The target is the Rrf2 family transcriptional regulator from Caldithrix abyssi.

Target sequence: MLFSLKKEYDHAIRICGFLAGHYDQPEPIPVRRLAAGLLVSRPFATKIVYQLRVGGIISSEQGKYGGVRLKRPPETITLYDVLEAMGMGRMISECVLEEDFCPLPAPCKIHGFFMEQEARLVKVFQSRKIADFAFTEEDFEEKYRQHHHD

Starting binder sequence: GGDDEEDDELIDALAFVIQWFAENELSKEDLEDMIEMLEELIDMAKESDSETGKYLLEIIETIKPIVERRKNQ

Structure prediction before any mutation:
């Protein structure tokens, strides 16, 4: 496997997908419901929600513990927007961001290759919308929904 | 069991706040959001009802005024 997402990035996408599935509902989603639905702890979900709020992806509504929702329609939010809000964009090329890091031609060629590959991945992430990944509890596999129907 | 796992995630969330606060230039709005996160972490630490949770609560209560002071600058 050439690429593997960090736990935080993976769950940020899942949180946004779940919020996208609920976007047309009148009630914001409480963080505790996100945590329960995605099988993560409340502190972990809270951390990711904070990053997404700072990154402009979600907003808090209806007071303390009232809930969260996507700040704009899920068809206007790219996968890259979510990952950038989680800090991925700041780590794309440390060589470019840190002056004097690459004084030799050989390291520059290697960094140039990785920069090219990262740019291609960024374009792929920019081409996909969170709306494409929208889901709700009804989309969970049958075994996860059985305890609600018995 | 479940207390230990949630306490570990509380530690991770608090470590995130400390690192983010130290490493980033945060707008007033960002600092307001961070204060709200700290208030939620306070509630979770109180619910933990563990020695770890009590310790974390003391740390969070120490950090929150520092964040509030920077917001007001």
């Amino acid at each position: 496997m050439l690429f593997s997402l960090k736990k935080e990035y993976d769950h940020a996408i899942r949180i946004c997908g779940f919020l996208a599935g609920h976007y047309d509902q009148p009630e914001p989603i409480p963080v505790r419901r996100l945590a329960a639905g995605l099988l993560v702890s409340r502190p972990f979900a809270t951390k990711i929600v904070y990053q997404l709020r700072v990154g402009g992806i979600i907003s808090s509504e209806q007071g303390k513990y009232g809930g969260v929702r996507l700040k704009r329609p899920p068809e206007t939010i790219t996968l890259y927007d979510v990952l950038e809000a989680m800090g991925m964009g700041r780590m794309i090329s440390e060589c470019v961001l840190e002056e004097d890091f690459c004084p030799l031609p050989a390291p520059c060629k290697i960094h140039g290759f990785f920069m090219e590959q990262e740019a291609r991945l960024v374009k792929v992430f920019q081409s996909r919308k969170i709306a494409d990944f929208a889901f709700t509890e009804e989309d969970f596999e049958e075994k996860y929904r059985q305890h609600h129907h018995d | 069991g479940g207390d230990d796992e949630e306490d570990d995630e509380l530690i991770d969330a608090l470590a995130f706040v400390i690192q983010w606060f130290a490493e980033n230039e945060l707008s007033k709005e960002d600092l307001e959001d961070m204060i709200e996160m700290l208030e939620e972490l306070i509630d979770m630490a109180k619910e933990s009802d563990s020695e770890t949770g009590k310790y974390l609560l003391e740390i969070i209560e120490t950090i929150k005024p520092i964040v509030e002071r920077r917001k007001n600058q």

All structures and binding effects described here are computed predictions, and none has been measured.

## Variant 1

What does Glu36Met + Glu47Tyr, in the binder's second helix, do to the starting design?

The modelled interaction gets weaker. Glu36 and Glu47 form salt bridges with the target's Arg53 and Arg42, respectively, whereas the variant has no reliable pose. Uncharged replacements probably suit these arginines less well. The starting design remains the baseline.

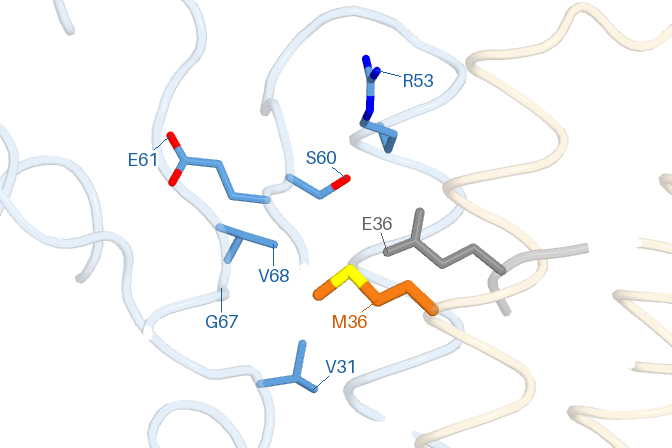
Glu36Met near target Arg53 and Ser60, with the old side chain gray, the new one orange and target residues blue. Only one of the repeated predictions is pictured each time, with dashes for its possible hydrogen bonds; the description keeps to bonds found in a majority of the models.

## Variant 2

How does the binder fare with Glu9Asp + Asp33Ala, one mutation in each of its first two helices?

Predicted binding becomes much stronger. The shorter Asp9 trades a salt bridge with target Lys7 for a hydrogen bond to target Ser41, staying against target Phe44. Ala33 gives up a salt bridge with target Arg53 but still rests on it and on target Tyr50. Binder Leu41 also gains contact with target Pro43. Shorter side chains may let the helices settle better, though neither mutation can be credited alone. This becomes the baseline.

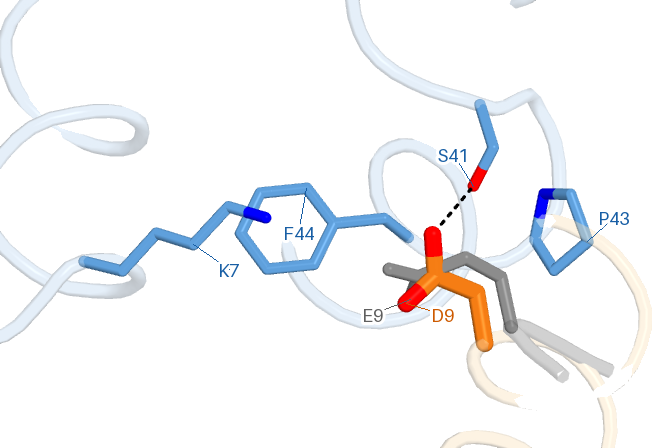
Glu9Asp beside target Lys7, Ser41, Pro43 and Phe44.

## Variant 3

What follows from Phe16Asn in the first helix + Glu47Leu in the second?

The modelled interaction weakens sharply, and no dependable pose emerges. In the baseline, Phe16 lies against the target's Lys47, Tyr50 and Gln51. Small, polar asparagine probably cannot replace that ring, and leucine cannot keep Glu47's salt bridge to target Arg42. Both are dropped.

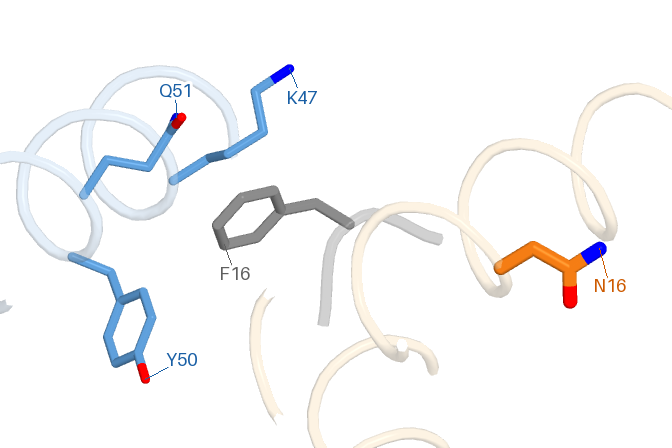
Phe16Asn, laid onto the earlier pose, with target Lys47, Tyr50 and Gln51.

## Variant 4

And with Leu10Ala + Phe16Asn, both in the first helix?

The result is a far weaker modelled interaction, with the binder's placement uncertain. Leu10 normally touches target Pro43, so this pair removes hydrophobic surface there as well as the ring beside target Tyr50. Either loss could be responsible, and the baseline stands.

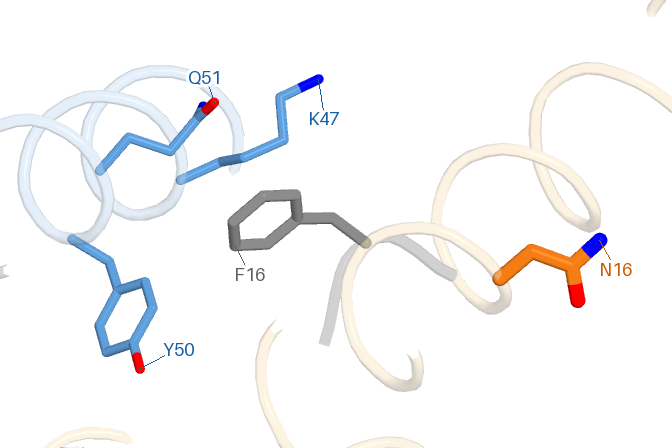
Phe16Asn, overlaid on the earlier pose, beside target Lys47, Tyr50 and Gln51.

## Variant 5

What is the effect of Glu6Leu + Ala13Gly in the first helix?

Predicted binding is much weaker, and the pair is set aside. Glu6 only grazes the target's Ser41 and Pro43, while Ala13 sits against Pro43. The variant lacks a trustworthy pose, but glycine plausibly both removes that contact and loosens the helix.

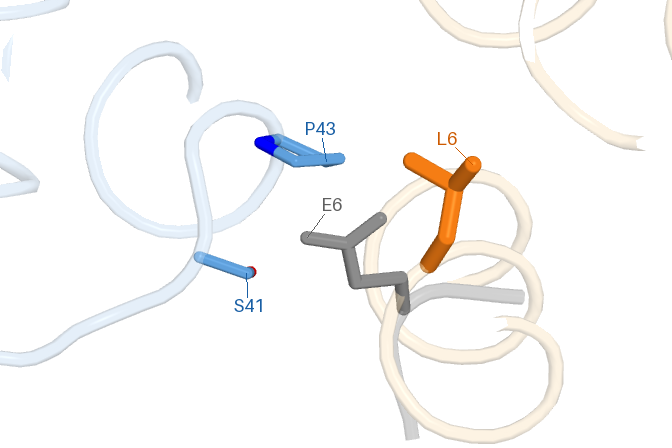
Glu6Leu, placed on the earlier pose, near target Ser41 and Pro43.

## Variant 6

How does Phe16Val, alone in the first helix, compare with the baseline?

It greatly weakens the modelled interaction. Valine still reaches the target's Lys47, Tyr50 and Gln51, and binder Trp20 gains contact with target Val54. However, binder Asp30 loses its backbone hydrogen bond to target Tyr50 and its contact with Val54, and binder Leu41 leaves target Pro43. The large ring seems to seat the whole binder, so Phe16 stays.

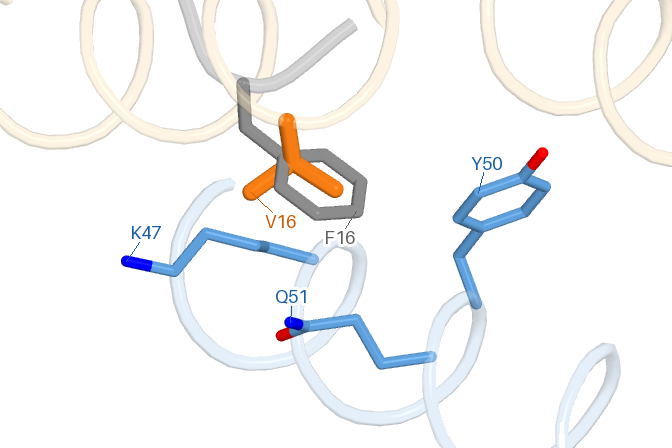
Phe16Val with target Lys47, Tyr50 and Gln51.

## Variant 7

What happens with Met37His, midway along the second helix?

The modelled interaction gets far weaker, leaving no credible pose. Met37 nestles among the target's Thr46, Lys47 and Tyr50. Its flexible, nonpolar chain probably fits there as a rigid, more polar ring cannot. Methionine is retained.

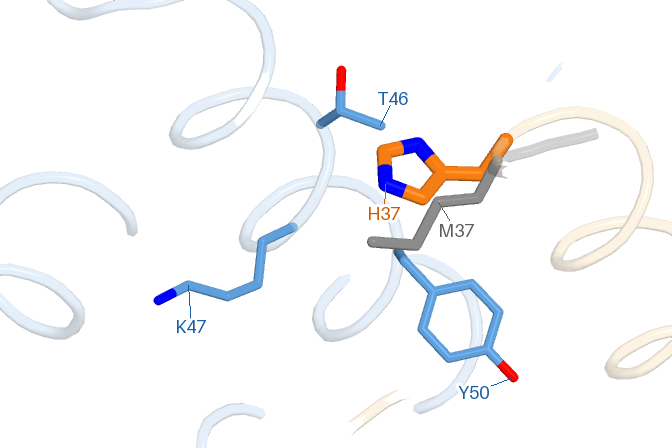
Met37His, laid onto the earlier pose, among target Thr46, Lys47 and Tyr50.

## Variant 8

Where does Asp30Val + Met34Leu, early in the second helix, leave the design?

Its predicted binding is much weaker, with no settled pose. In the baseline, Asp30 makes a backbone hydrogen bond to target Tyr50 and touches target Val54, while Met34 leans on Tyr50. Branched replacements may crowd this patch, although their effects cannot be separated. Neither is kept.

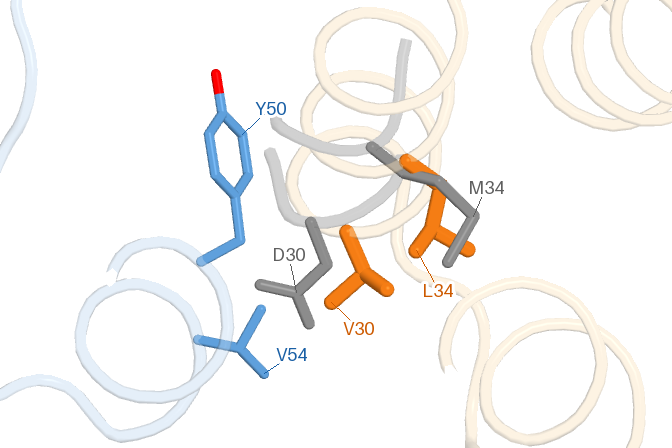
Asp30Val + Met34Leu beside target Tyr50 and Val54.

## Variant 9

What comes of Trp20Thr, late in the first helix?

The modelled interaction gets stronger. Tryptophan rests against target Tyr50, whereas threonine hardly reaches it. The contacts do not explain the gain, though less bulk may leave neighbouring residues more room. Thr20 joins the baseline.

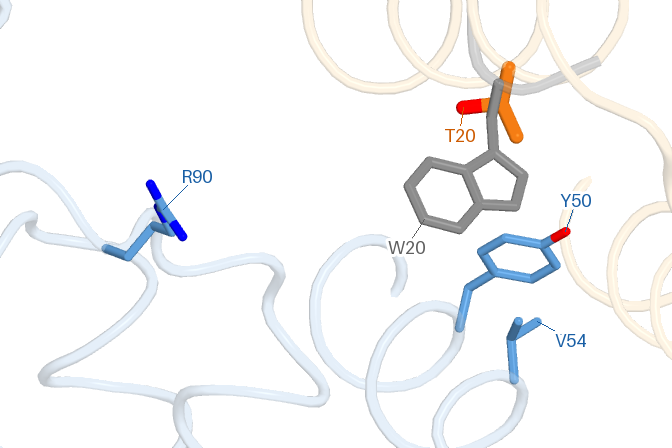
Trp20Thr near target Tyr50, Val54 and Arg90.

## Variant 10

How does the design respond to Ala13Leu in the first helix + Glu47Trp in the second?

Predicted binding weakens greatly. Ala13 now only brushes the target's Pro43 and Lys47, while leucine presses on both and on Phe44. Trp47 forfeits the salt bridge to target Arg42 and finds no lasting partner. Binder Asp9 loses packing against target Ser41 and Pro43, and binder Asp30 its bond to target Tyr50, suggesting that leucine may wedge the surfaces apart. The baseline holds.

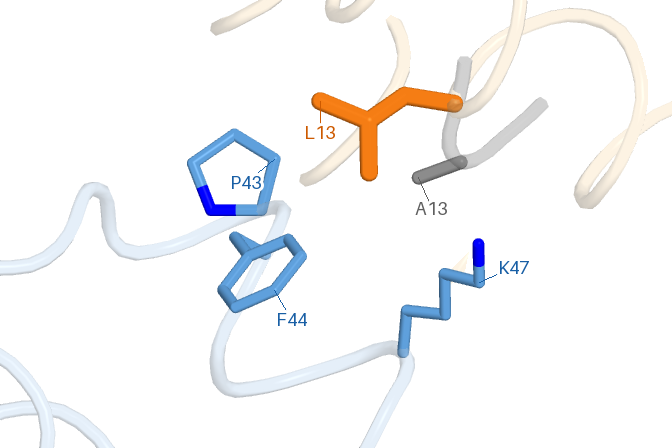
Ala13Leu against target Pro43, Phe44 and Lys47.

## Variant 11

What about Ala13Glu by itself?

A much weaker modelled interaction results, and the pose is unresolved. Although target Lys47 offers a nearby positive charge, the space beside target Pro43 appears too tight and nonpolar for glutamate. Alanine stays.

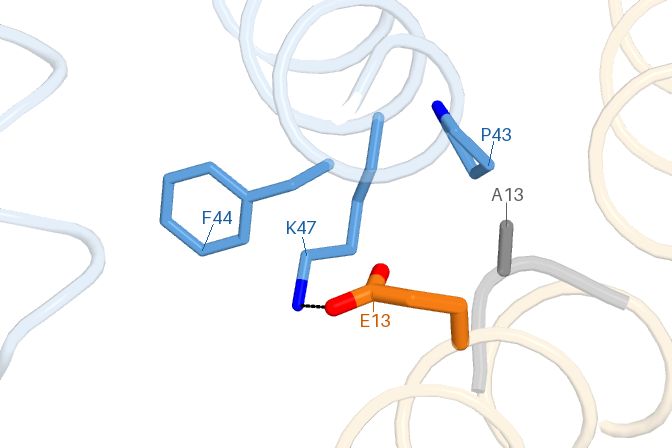
Ala13Glu beside target Pro43, Phe44 and Lys47.

## Variant 12

What does Asp9Glu + Asp12Gly do in the first helix?

The modelled interaction becomes far weaker. Glu9 regains the salt bridge to target Lys7 but loses the hydrogen bond to target Ser41 and contact with target Phe44. Gly12 escapes the like charge of target Glu8, yet surrenders a salt bridge to target Lys47 and may destabilize the helix. New contacts from binder Ala13 to target Pro43 and binder Glu40 to target Arg42 evidently do not compensate. Both aspartates remain.

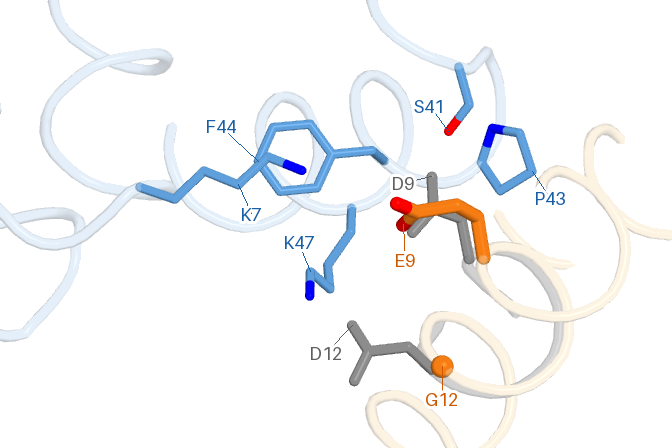
Asp9Glu + Asp12Gly with target Lys7, Ser41, Phe44 and Lys47.

## Variant 13

How does Ala13Trp + Met37Thr, spanning the first two helices, turn out?

Predicted binding is far weaker, and the binder cannot be placed with confidence. Tryptophan probably overfills alanine's spot by target Pro43, while threonine may be too short to replace methionine against the target's Thr46, Lys47 and Tyr50. The baseline is unchanged.

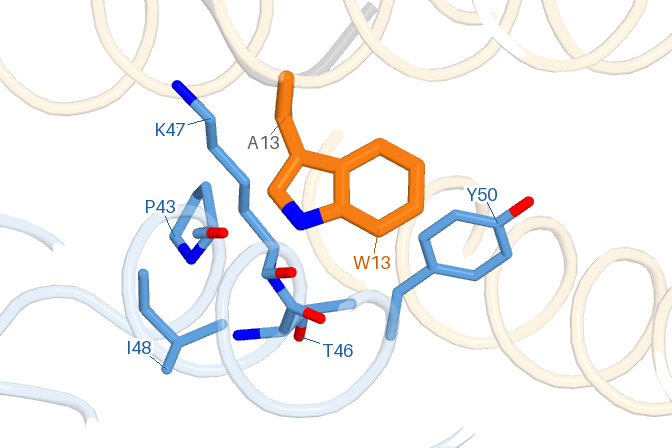
Ala13Trp near target Pro43, Thr46, Lys47 and Tyr50.

## Variant 14

What results from Met44Val in the second helix + Pro65Ala in the third?

The modelled interaction strengthens. Val44 keeps methionine's contacts with the target's Arg42 and Pro43 but no longer reaches Thr46. Binder Ala13 settles on target Pro43, Glu36 hydrogen-bonds to target Ser60, and Glu40 meets target Val31. Meanwhile binder Asp9 leaves Pro43, and Asp30 loses its bond to target Tyr50.

Binder position 65 has no steady target contact either way, but replacing proline may steady its helix. Either mutation could contribute, and both enter the baseline.

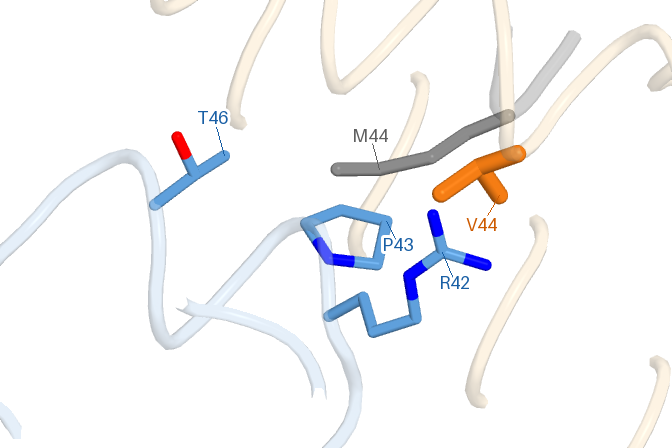
Met44Val beside target Arg42, Pro43 and Thr46.

## Variant 15

What is the outcome of Ala33Gln + Glu40Tyr in the second helix?

Predicted binding gets weaker. Gln33 adds a hydrogen bond to the backbone of target Val54, and Tyr40 extends to the target's Lys64 and Tyr65. However, Glu40's salt bridge to target Arg42 disappears, as do binder Asp12's bridge to target Lys47 and binder Ala13's contact with target Pro43. These losses may outweigh the gains, which include a bridge from binder Glu6 to Arg42. The pair is not adopted.

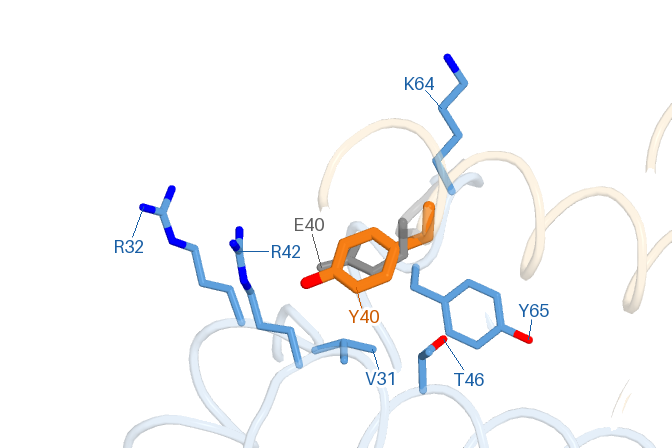
Glu40Tyr among target Val31, Arg42, Thr46, Lys64 and Tyr65.

## Variant 16

How does Asp30Phe + Glu36Trp, in the second helix, compare?

The modelled interaction stays about the same. Phe30 touches target Val54, as aspartate does. Trp36 gives up a salt bridge to target Arg53 and hydrogen bonds to target Ser60 and Gln62. Instead it spreads over a patch including the target's Val31, Thr46, Val49 and Val68, and bonds to the backbone of target Glu61. Packing seems to offset the lost polar contacts, and the baseline is kept.

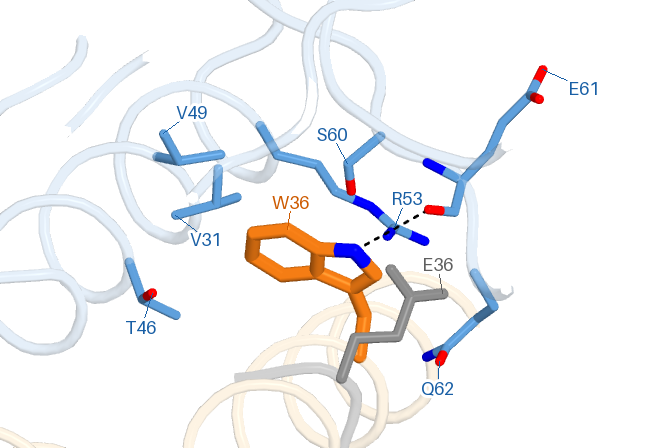
Glu36Trp among target Val31, Thr46, Val49, Arg53, Ser60 and Gln62.

## What the target wants

The best design is variant 14, carrying Glu9Asp + Trp20Thr + Asp33Ala + Met44Val + Pro65Ala. Its modelled interface is confident, and its predicted binding is much stronger than the starting design's.

Final binder sequence: GGDDEEDDDLIDALAFVIQTFAENELSKEDLEAMIEMLEELIDVAKESDSETGKYLLEIIETIKAIVERRKNQ

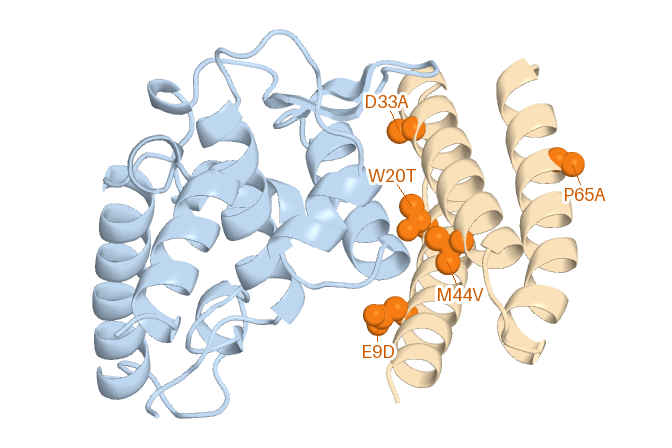
The final complex, with the target pale blue, the binder pale orange and side chains that differ from the start as orange spheres.

The predictions favor a large ring at binder position 16 and a flexible, nonpolar chain at 37, both against the target's Lys47 and Tyr50, with Met34 alongside. Around target Pro43, they favor a small alanine at binder position 13, accompanied by Leu10, Leu41 and Val44. Compact residues also suit binder positions 20 and 33.

Acidic binder residues complete the favored interface: Asp9 at target Ser41, Asp12 at target Lys47, Glu36 at target Arg53, and Glu40 and Glu47 at target Arg42. Support for these comes from paired mutations, and position 36 can also accommodate tryptophan, at least alongside Phe30.

The predictions argue against shrinking Phe16, replacing Met37 with a polar residue, or putting charge at position 13. More tentatively, they disfavor bulk at 13, glycine in the first helix, and removing the acids that face target Arg42.